The binder, a nanobody, covers a patch of a Bacillales 8-oxo-dGTP diphosphatase made up mainly of an acidic loop, a helix bearing both charged and hydrophobic side chains, and the loop that follows it.

Target sequence: MTAVINKNGYEFLECIPLNEHEVKNYEPLAGSYAVVRFGAKYLICFNTWRKQWELPAGGRDDEETAKECAIRELFEETAQVVHDMDFKGLLKVRKPDGAIKFNPIYFADLEYIVPFKENNETDKICSGI

Starting nanobody: DVQLQESGGGLVQAGGSLRLSCAASGSIDSFKVVGWWRQAPGKEREFVARIIARVYTSLADSVKGRFTISIDSAENTLALQMNRLKPEDTAVYYCFARNRDKYWGQGTQVTVSS

Modelled complex:
């Protein structure tokens, strides 16, 4: 598969399907992505530090599982609350310095988006393709 | 300035039950994560149970099926119902809450005798 390189030099190599319990076999395991769809749109948020639109994501804390991390980061960055998320695999990424990392990806479908309030990491949310 | 106060600890026979409660000085629903950790003598503090984003509940494997965590929004408390207690559950239990900052209660002693 031909890799996709974003403007910041991150190279997205592949999505690795596997069982959720096998995630611990991959190093380094980076933060979790929360992919939320409602209707035909996906939820993204504007990161005020990096000045760009991003999927909700962040690193694990407090001995969280990768799923717990995705759910917490989704809530922190977008105010959206989900009761569970589906594991979709690991995103293998080459960082600009050449190092490899693996990001767990979690997915949820929502019927609607609840109102968002600006916070110190995210000042807007929107839906996109 | 967030204060957490545990109650409900004590001495109980193996197989018995206890209910811990944690009162918060602010709204318990305002925290991104709330939970319970415990520390037995000579051991590191360990995760017991938590609620993430007010709805997602997680428990440590060692307590699944025996412990239940819940929020009572009307009473503004976090509870831990502990059933079928074992001597291995003996520890100081700490209430935990997090937004950007992390807050810990003072702890309440739970002692399970054989």
């Amino acid at each position: 598969m031909t890799a996709v390189i974003n403007k910041n030099g991150y190279e997205f190599l592949e999505c690795i399907p596997l069982n959720e319990h096998e995630v611990k076999n991959y190093e380094p395991l980076a933060g979790s992505y929360a992919v939320v769809r409602f209707g035909a749109k996906y939820l993204i948020c504007f990161n005020t530090w990096r000045k760009q639109w991003e999927l909700p994501a962040g690193g694990r804390d407090d001995e969280e599982t990768a799923k717990e991390c995705a759910i917490r980061e989704l809530f922190e960055e977008t105010a959206q609350v989900v009761h569970d998320m589906d594991f979709k695999g690991l995103l293998k990424v080459r960082k600009p310095d050449g190092a490899i990392k693996f990001n767990p990806i979690y997915f949820a479908d929502l019927e609607y988006i609840v109102p968002f309030k600006e916070n110190n990491e995210t000042d807007k949310i929107c839906s996109g393709i | 300035d967030v204060q957490l106060q545990e109650s409900g600890g004590g001495l109980v026979q193996a197989g018995g039950s206890l209910r811990l409660s944690c009162a918060a000085s602010g709204s318990i629903d305002s925290f991104k994560v709330v939970g319970w950790w415990r520390q037995a003598p000579g051991k590191e503090r360990e995760f017991v149970a938590r609620i993430i984003a007010r709805v997602y509940t997680s428990l440590a494997d060692s307590v699944k099926g025996r412990f239940t965590i819940s929020i009572d929004s009307a009473e503004n408390t976090l509870a831990l119902q502990m059933n079928r207690l074992k001597p291995e559950d003996t520890a100081v239990y700490y209430c935990f809450a997090r937004n950007r900052d992390k807050y810990w209660g003072q702890g309440t002693q739970v002692t399970v005798s054989s």

Nothing here is measured in a lab: the structures and the effect of each change are computed predictions. Residues are numbered sequentially along each chain, not by an antibody scheme. Each mutant is made from, and compared with, the best design so far, called the parent.

What happens when the nanobody takes Tyr56Leu in CDR2 together with Lys102Pro in CDR3? The mutant is expected to be a much weaker binder. In the parent, Tyr56 lies against the target's Lys67, Glu68, Ile71 and Asp84, while Lys102 forms salt bridges with target Asp61 and Asp62. The mutant cannot be placed reliably, and neither change can be blamed alone.

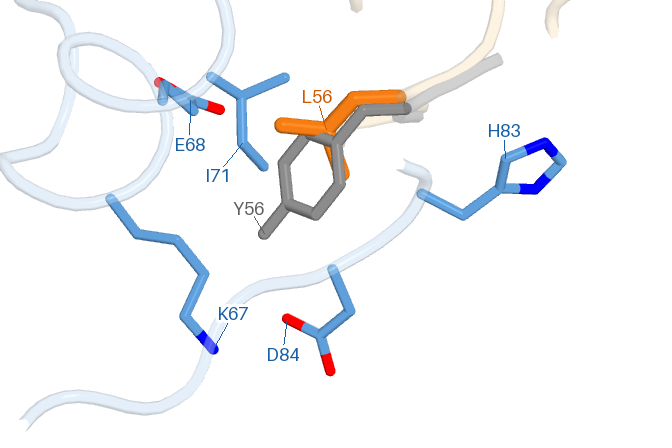
Tyr56Leu, with the old side chain gray, the new one orange, and target residues including Lys67, Glu68, Ile71 and Asp84 blue. In every panel, a dashed line is a polar contact in that particular model; only those that persist from model to model count as bonds in the text.

Is there room for Ala53Val in CDR2? The predicted effect is negative. Valine touches the target's Phe75 as alanine does, but binder Ile52 loses target Ile71, and binder Arg54 loses Phe75. The added bulk may nudge its neighbors off the helix.

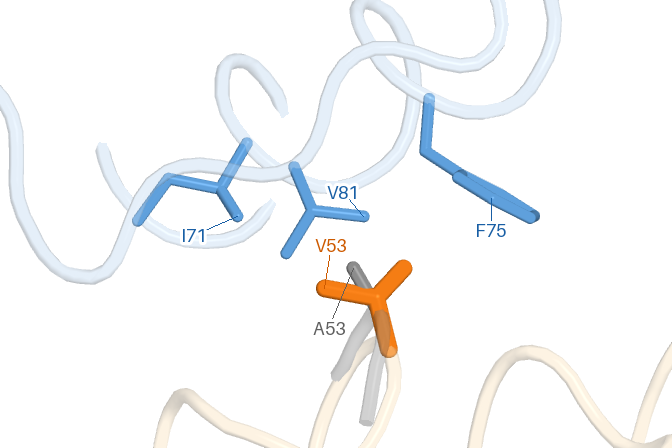
Ala53Val beside target Ile71, Phe75 and Val81.

How does Tyr56Ile fare on its own? It is expected to reduce affinity sharply. No dependable binding arrangement remains, which suggests that a short, branched side chain cannot replace the tyrosine ring in spanning the target's helix and Asp84.

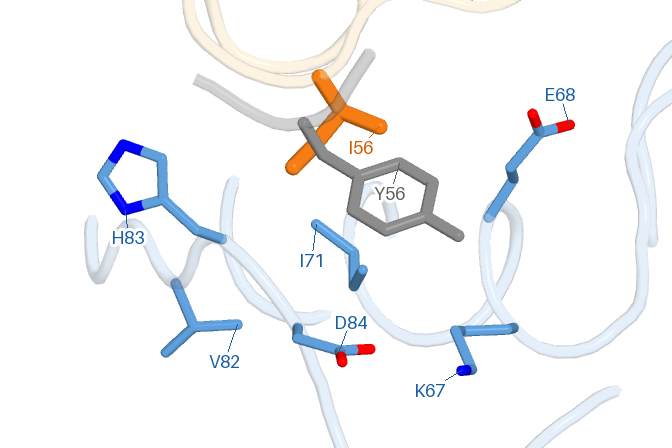
Tyr56Ile among target Lys67, Glu68, Ile71 and Asp84.

What does Ser58Gly do in CDR2? It is computed to be favorable, and this mutant becomes the parent. Serine hydrogen-bonds to target Glu68, which glycine only grazes. Elsewhere, binder Phe47 and Ala53 gain contacts with target Glu63 and Val81, respectively, while binder Arg54 and Arg98 stop packing against target Phe75 and Asp61. Removing the side chain may let the interface settle in a way that outweighs the hydrogen bond.

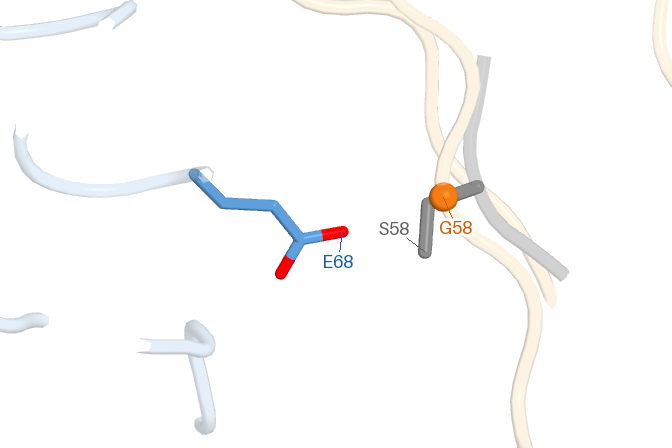
Ser58Gly next to target Glu68.

Does swapping isomers with Ile52Leu matter? The mutant is expected to be a weaker binder. Isoleucine rests on Glu68, Ile71 and Arg72 of the target helix, whereas leucine misses Ile71. The newly gained contacts of binder Phe47 and Ala53 also disappear, although Arg54 returns to target Phe75. With size unchanged, the position of the branch seems to matter.

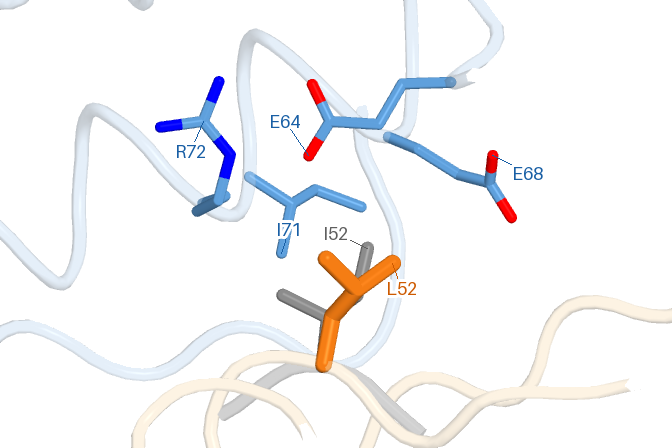
Ile52Leu against target Glu68, Ile71 and Arg72.

What comes of adding a carbon in CDR1 with Val33Ile? The change is computed to be unfavorable. Both side chains lean on the target's Arg72, so the contacts do not explain the result.

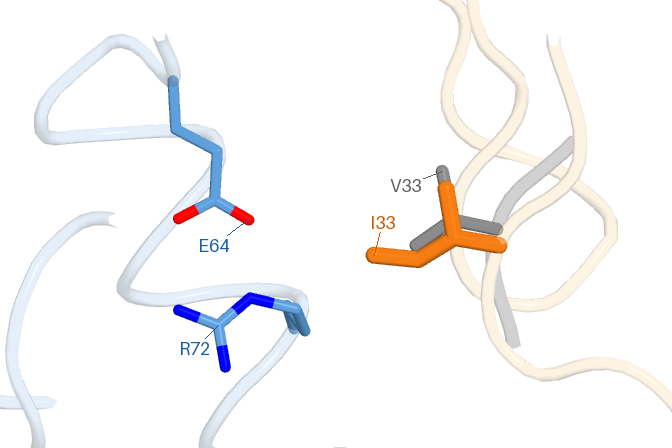
Val33Ile near target Glu64 and Arg72.

How does the nanobody respond to Ala53Leu? This change is expected to reduce affinity. Leucine keeps target Phe75 and trades Val81 for Ile71, and binder Lys32 gains a salt bridge to target Glu76. However, binder Ile52 loses Ile71 and binder Val33 loses target Arg72. Like valine here, leucine appears to fit at its neighbors' expense.

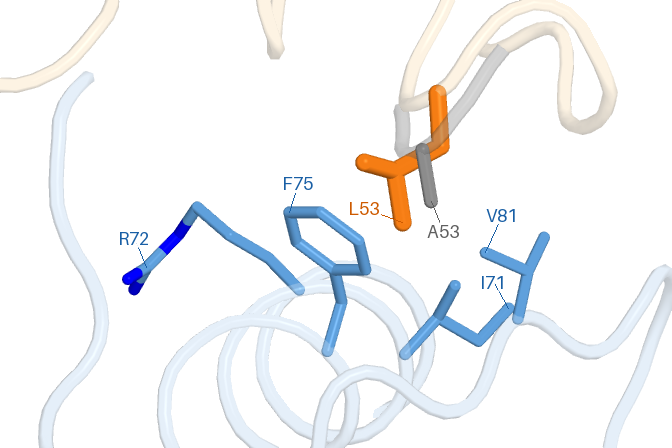
Ala53Leu among target Ile71, Arg72, Phe75 and Val81.

What if Arg50Lys and Ala53Phe arrive together in CDR2? The predicted effect is strongly negative, with no trustworthy placement on the target. The parent's Arg50 hydrogen-bonds to the backbone of target Asp62, lies along Glu64 and pairs with Glu68. Lysine keeps the charge but lacks arginine's broad hydrogen-bonding tip, while phenylalanine may crowd the space by target Phe75 and Val81. Either could be responsible.

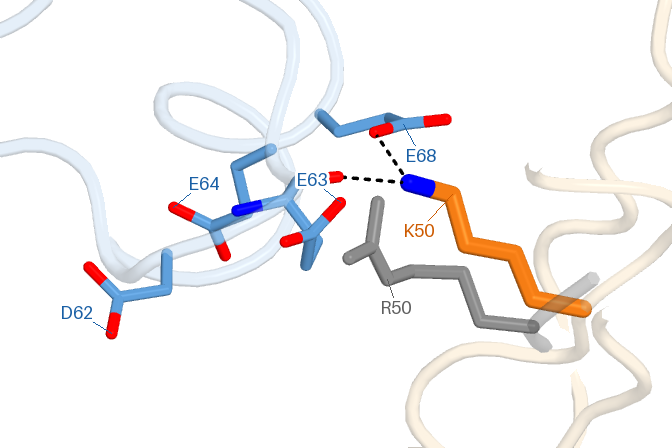
Arg50Lys facing target Asp62, Glu63, Glu64 and Glu68.

What follows when Lys32Phe replaces a charge with a ring in CDR1? It is expected to enhance affinity and is carried forward. Both residues contact the target's Phe75 and Glu76, but an aromatic ring plausibly makes a better partner for Phe75. The gain comes even though binder Phe47 and Ala53 let go of target Glu63 and Val81.

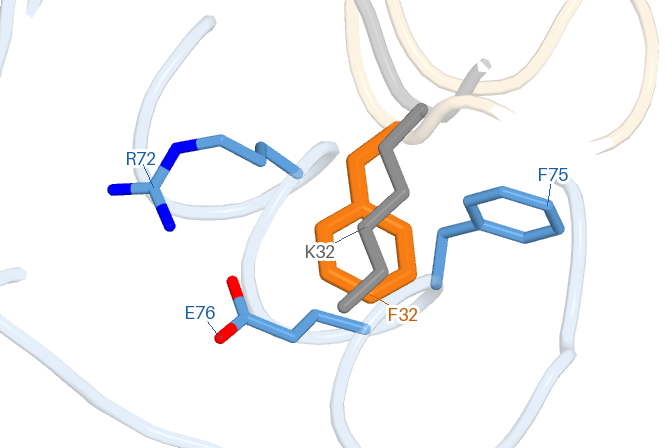
Lys32Phe beside target Arg72, Phe75 and Glu76.

What is the effect of removing a side chain with Ile52Gly? It is computed to be highly unfavorable. Glycine keeps none of isoleucine's lasting contacts with the helix, and the nanobody shifts. Its Phe32 leaves target Glu76 and picks up Ile71, Arg72 and Val81, its Val33 loses Arg72, and its Arg50 loses a hydrogen bond to the target's Glu63 backbone. A side chain at position 52 probably helps seat the whole interface.

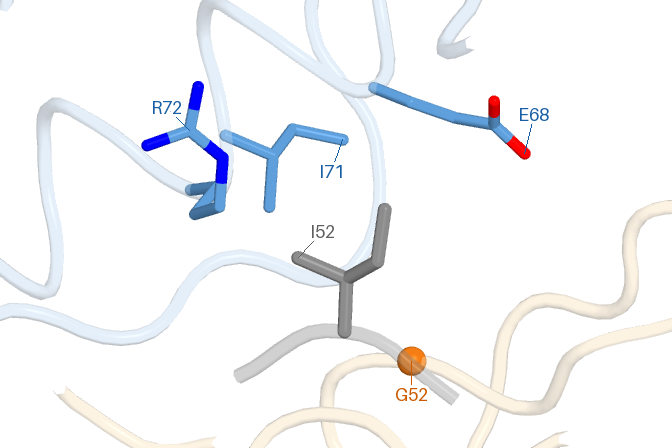
Ile52Gly opposite target Glu68, Ile71 and Arg72.

How does a positive charge in CDR3, from Phe96Lys, play out? The predicted effect is about neutral, and the parent stays. Phenylalanine only brushes target Asp62, whereas lysine forms a salt bridge with it. The attraction may be offset by the cost of drawing both charges away from water.

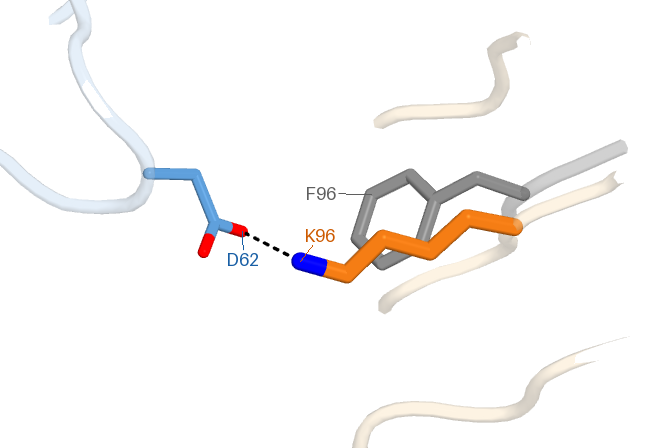
Phe96Lys next to target Asp62.

What about Tyr56Met combined with Arg98Glu in CDR3? The mutant is expected to be a far weaker binder, and its position on the target is uncertain. It gives up both the tyrosine ring on the helix and arginine's salt bridges to target Asp61 and Asp62. Glutamate might suit the nearby target Arg72, but would probably be repelled by those aspartates. The two effects cannot be separated.

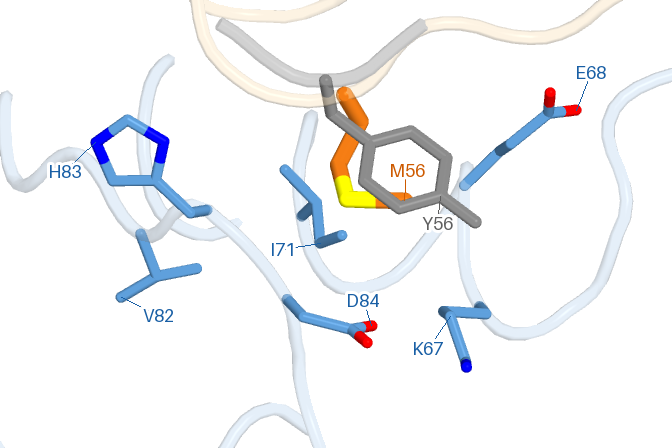
Tyr56Met laid onto the parent's pose, near target Lys67, Glu68, Ile71 and Asp84.

Where do Ile52Val and Thr57Ile, both in CDR2, lead? This mutant is expected to be a stronger binder and becomes the parent. Valine, branched like isoleucine, still reaches target Glu68, Ile71 and Arg72, while position 57 has no lasting target contact before or after. Binder Phe32 gains target Arg72 and binder Arg100 meets target Asn120, though Arg50 loses its bond to the target's Glu63 backbone. The credit belongs to the pair, since neither change is tested alone.

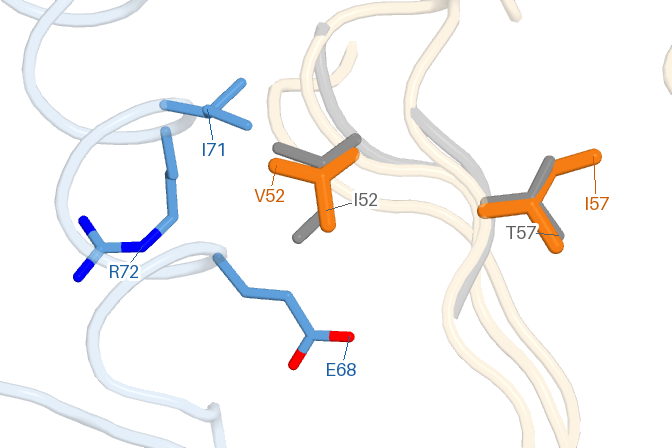
Ile52Val and Thr57Ile with target Glu68, Ile71 and Arg72.

How do two hydrophobic changes, Gly58Leu and Arg98Phe, turn out? Together they are expected to reduce affinity greatly, and no convincing complex emerges. Leucine adds bulk beside target Glu68, and phenylalanine cannot keep arginine's salt bridges to target Asp61 and Asp62. Either may be a poor match for this acidic surface.

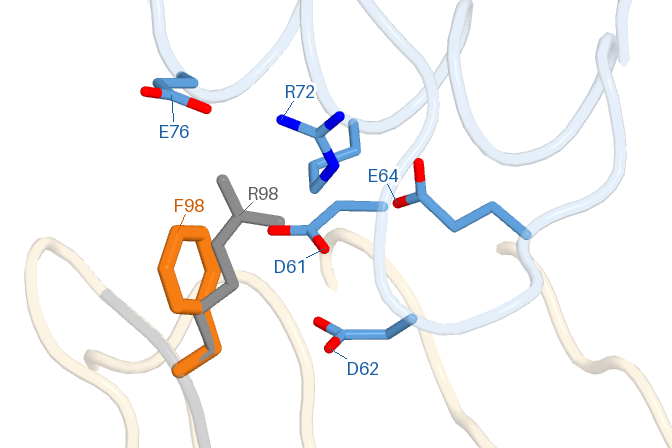
Arg98Phe laid onto the parent's pose, near target Asp61, Asp62 and Arg72.

What does Arg50Thr do by itself? The predicted effect is strongly negative, leaving the nanobody without a reliable fit. Short and uncharged, threonine presumably cannot reach the backbone of target Asp62 or replace the salt bridge to Glu68.

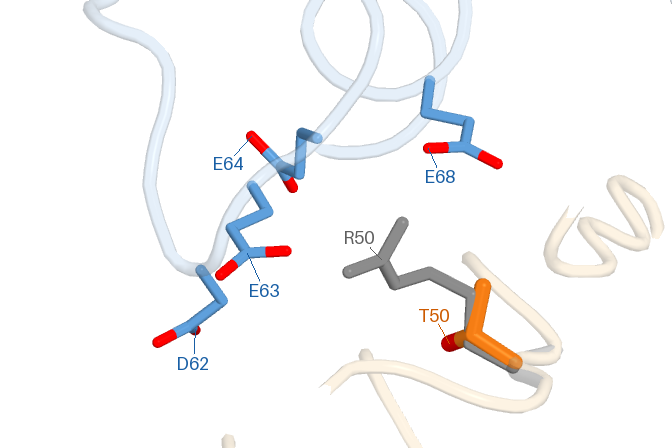
Arg50Thr laid onto the parent's pose, facing target Asp62, Glu63, Glu64 and Glu68.

How is Val52Asp received? It is computed to be very unfavorable, with no well-defined bound position. Valine sits against target Glu68, Ile71 and Arg72. Aspartate could in principle pair with Arg72, but burying a negative charge beside Ile71 and Glu68 probably costs more.

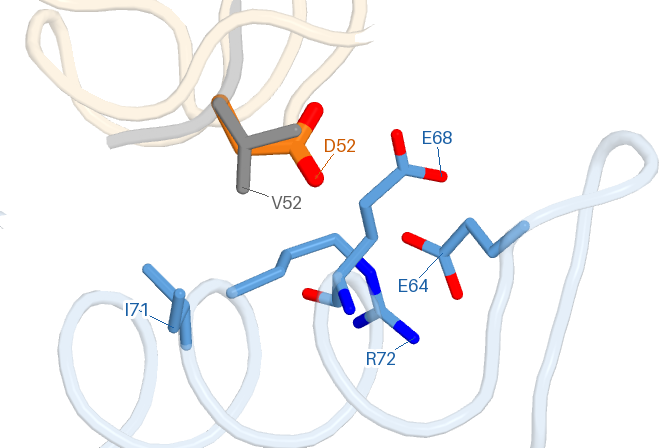
Val52Asp laid onto the parent's pose, against target Glu68, Ile71 and Arg72.

The best design overall carries Lys32Phe, Ile52Val, Thr57Ile and Ser58Gly. It is expected to be a much stronger binder than the starting nanobody, and its interface is predicted with confidence.

Final sequence: DVQLQESGGGLVQAGGSLRLSCAASGSIDSFFVVGWWRQAPGKEREFVARIVARVYIGLADSVKGRFTISIDSAENTLALQMNRLKPEDTAVYYCFARNRDKYWGQGTQVTVSS

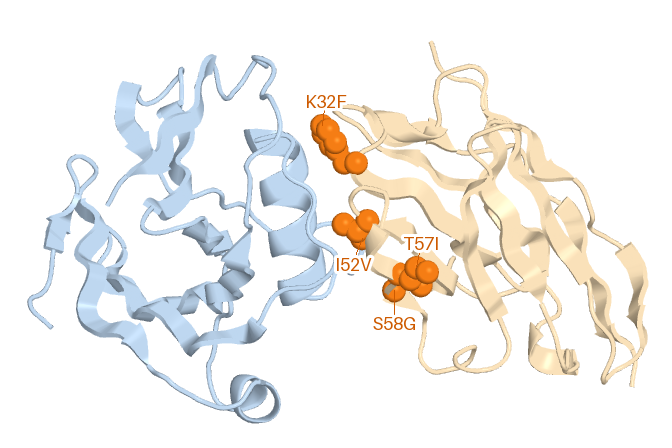
The final complex, with the target pale blue, the binder pale orange and the side chains that differ from the start as orange spheres.

Against this target, the predictions favor a binder that meets the acidic loop with positive charge and the helix with closely fitted hydrophobic groups. The nanobody's Arg50, Arg98 and Lys102 supply the charge, though only Arg50 is tested alone, and an extra lysine at 96 adds no clear benefit. Along the helix, they favor aromatic rings at binder positions 32 and 56, valine or isoleucine at 52, valine at 33, alanine at 53 and glycine at 58. They disfavor extra bulk at 33 or 53, an aliphatic replacement for Tyr56, a short neutral residue at 50, and leucine, glycine or an acid at 52.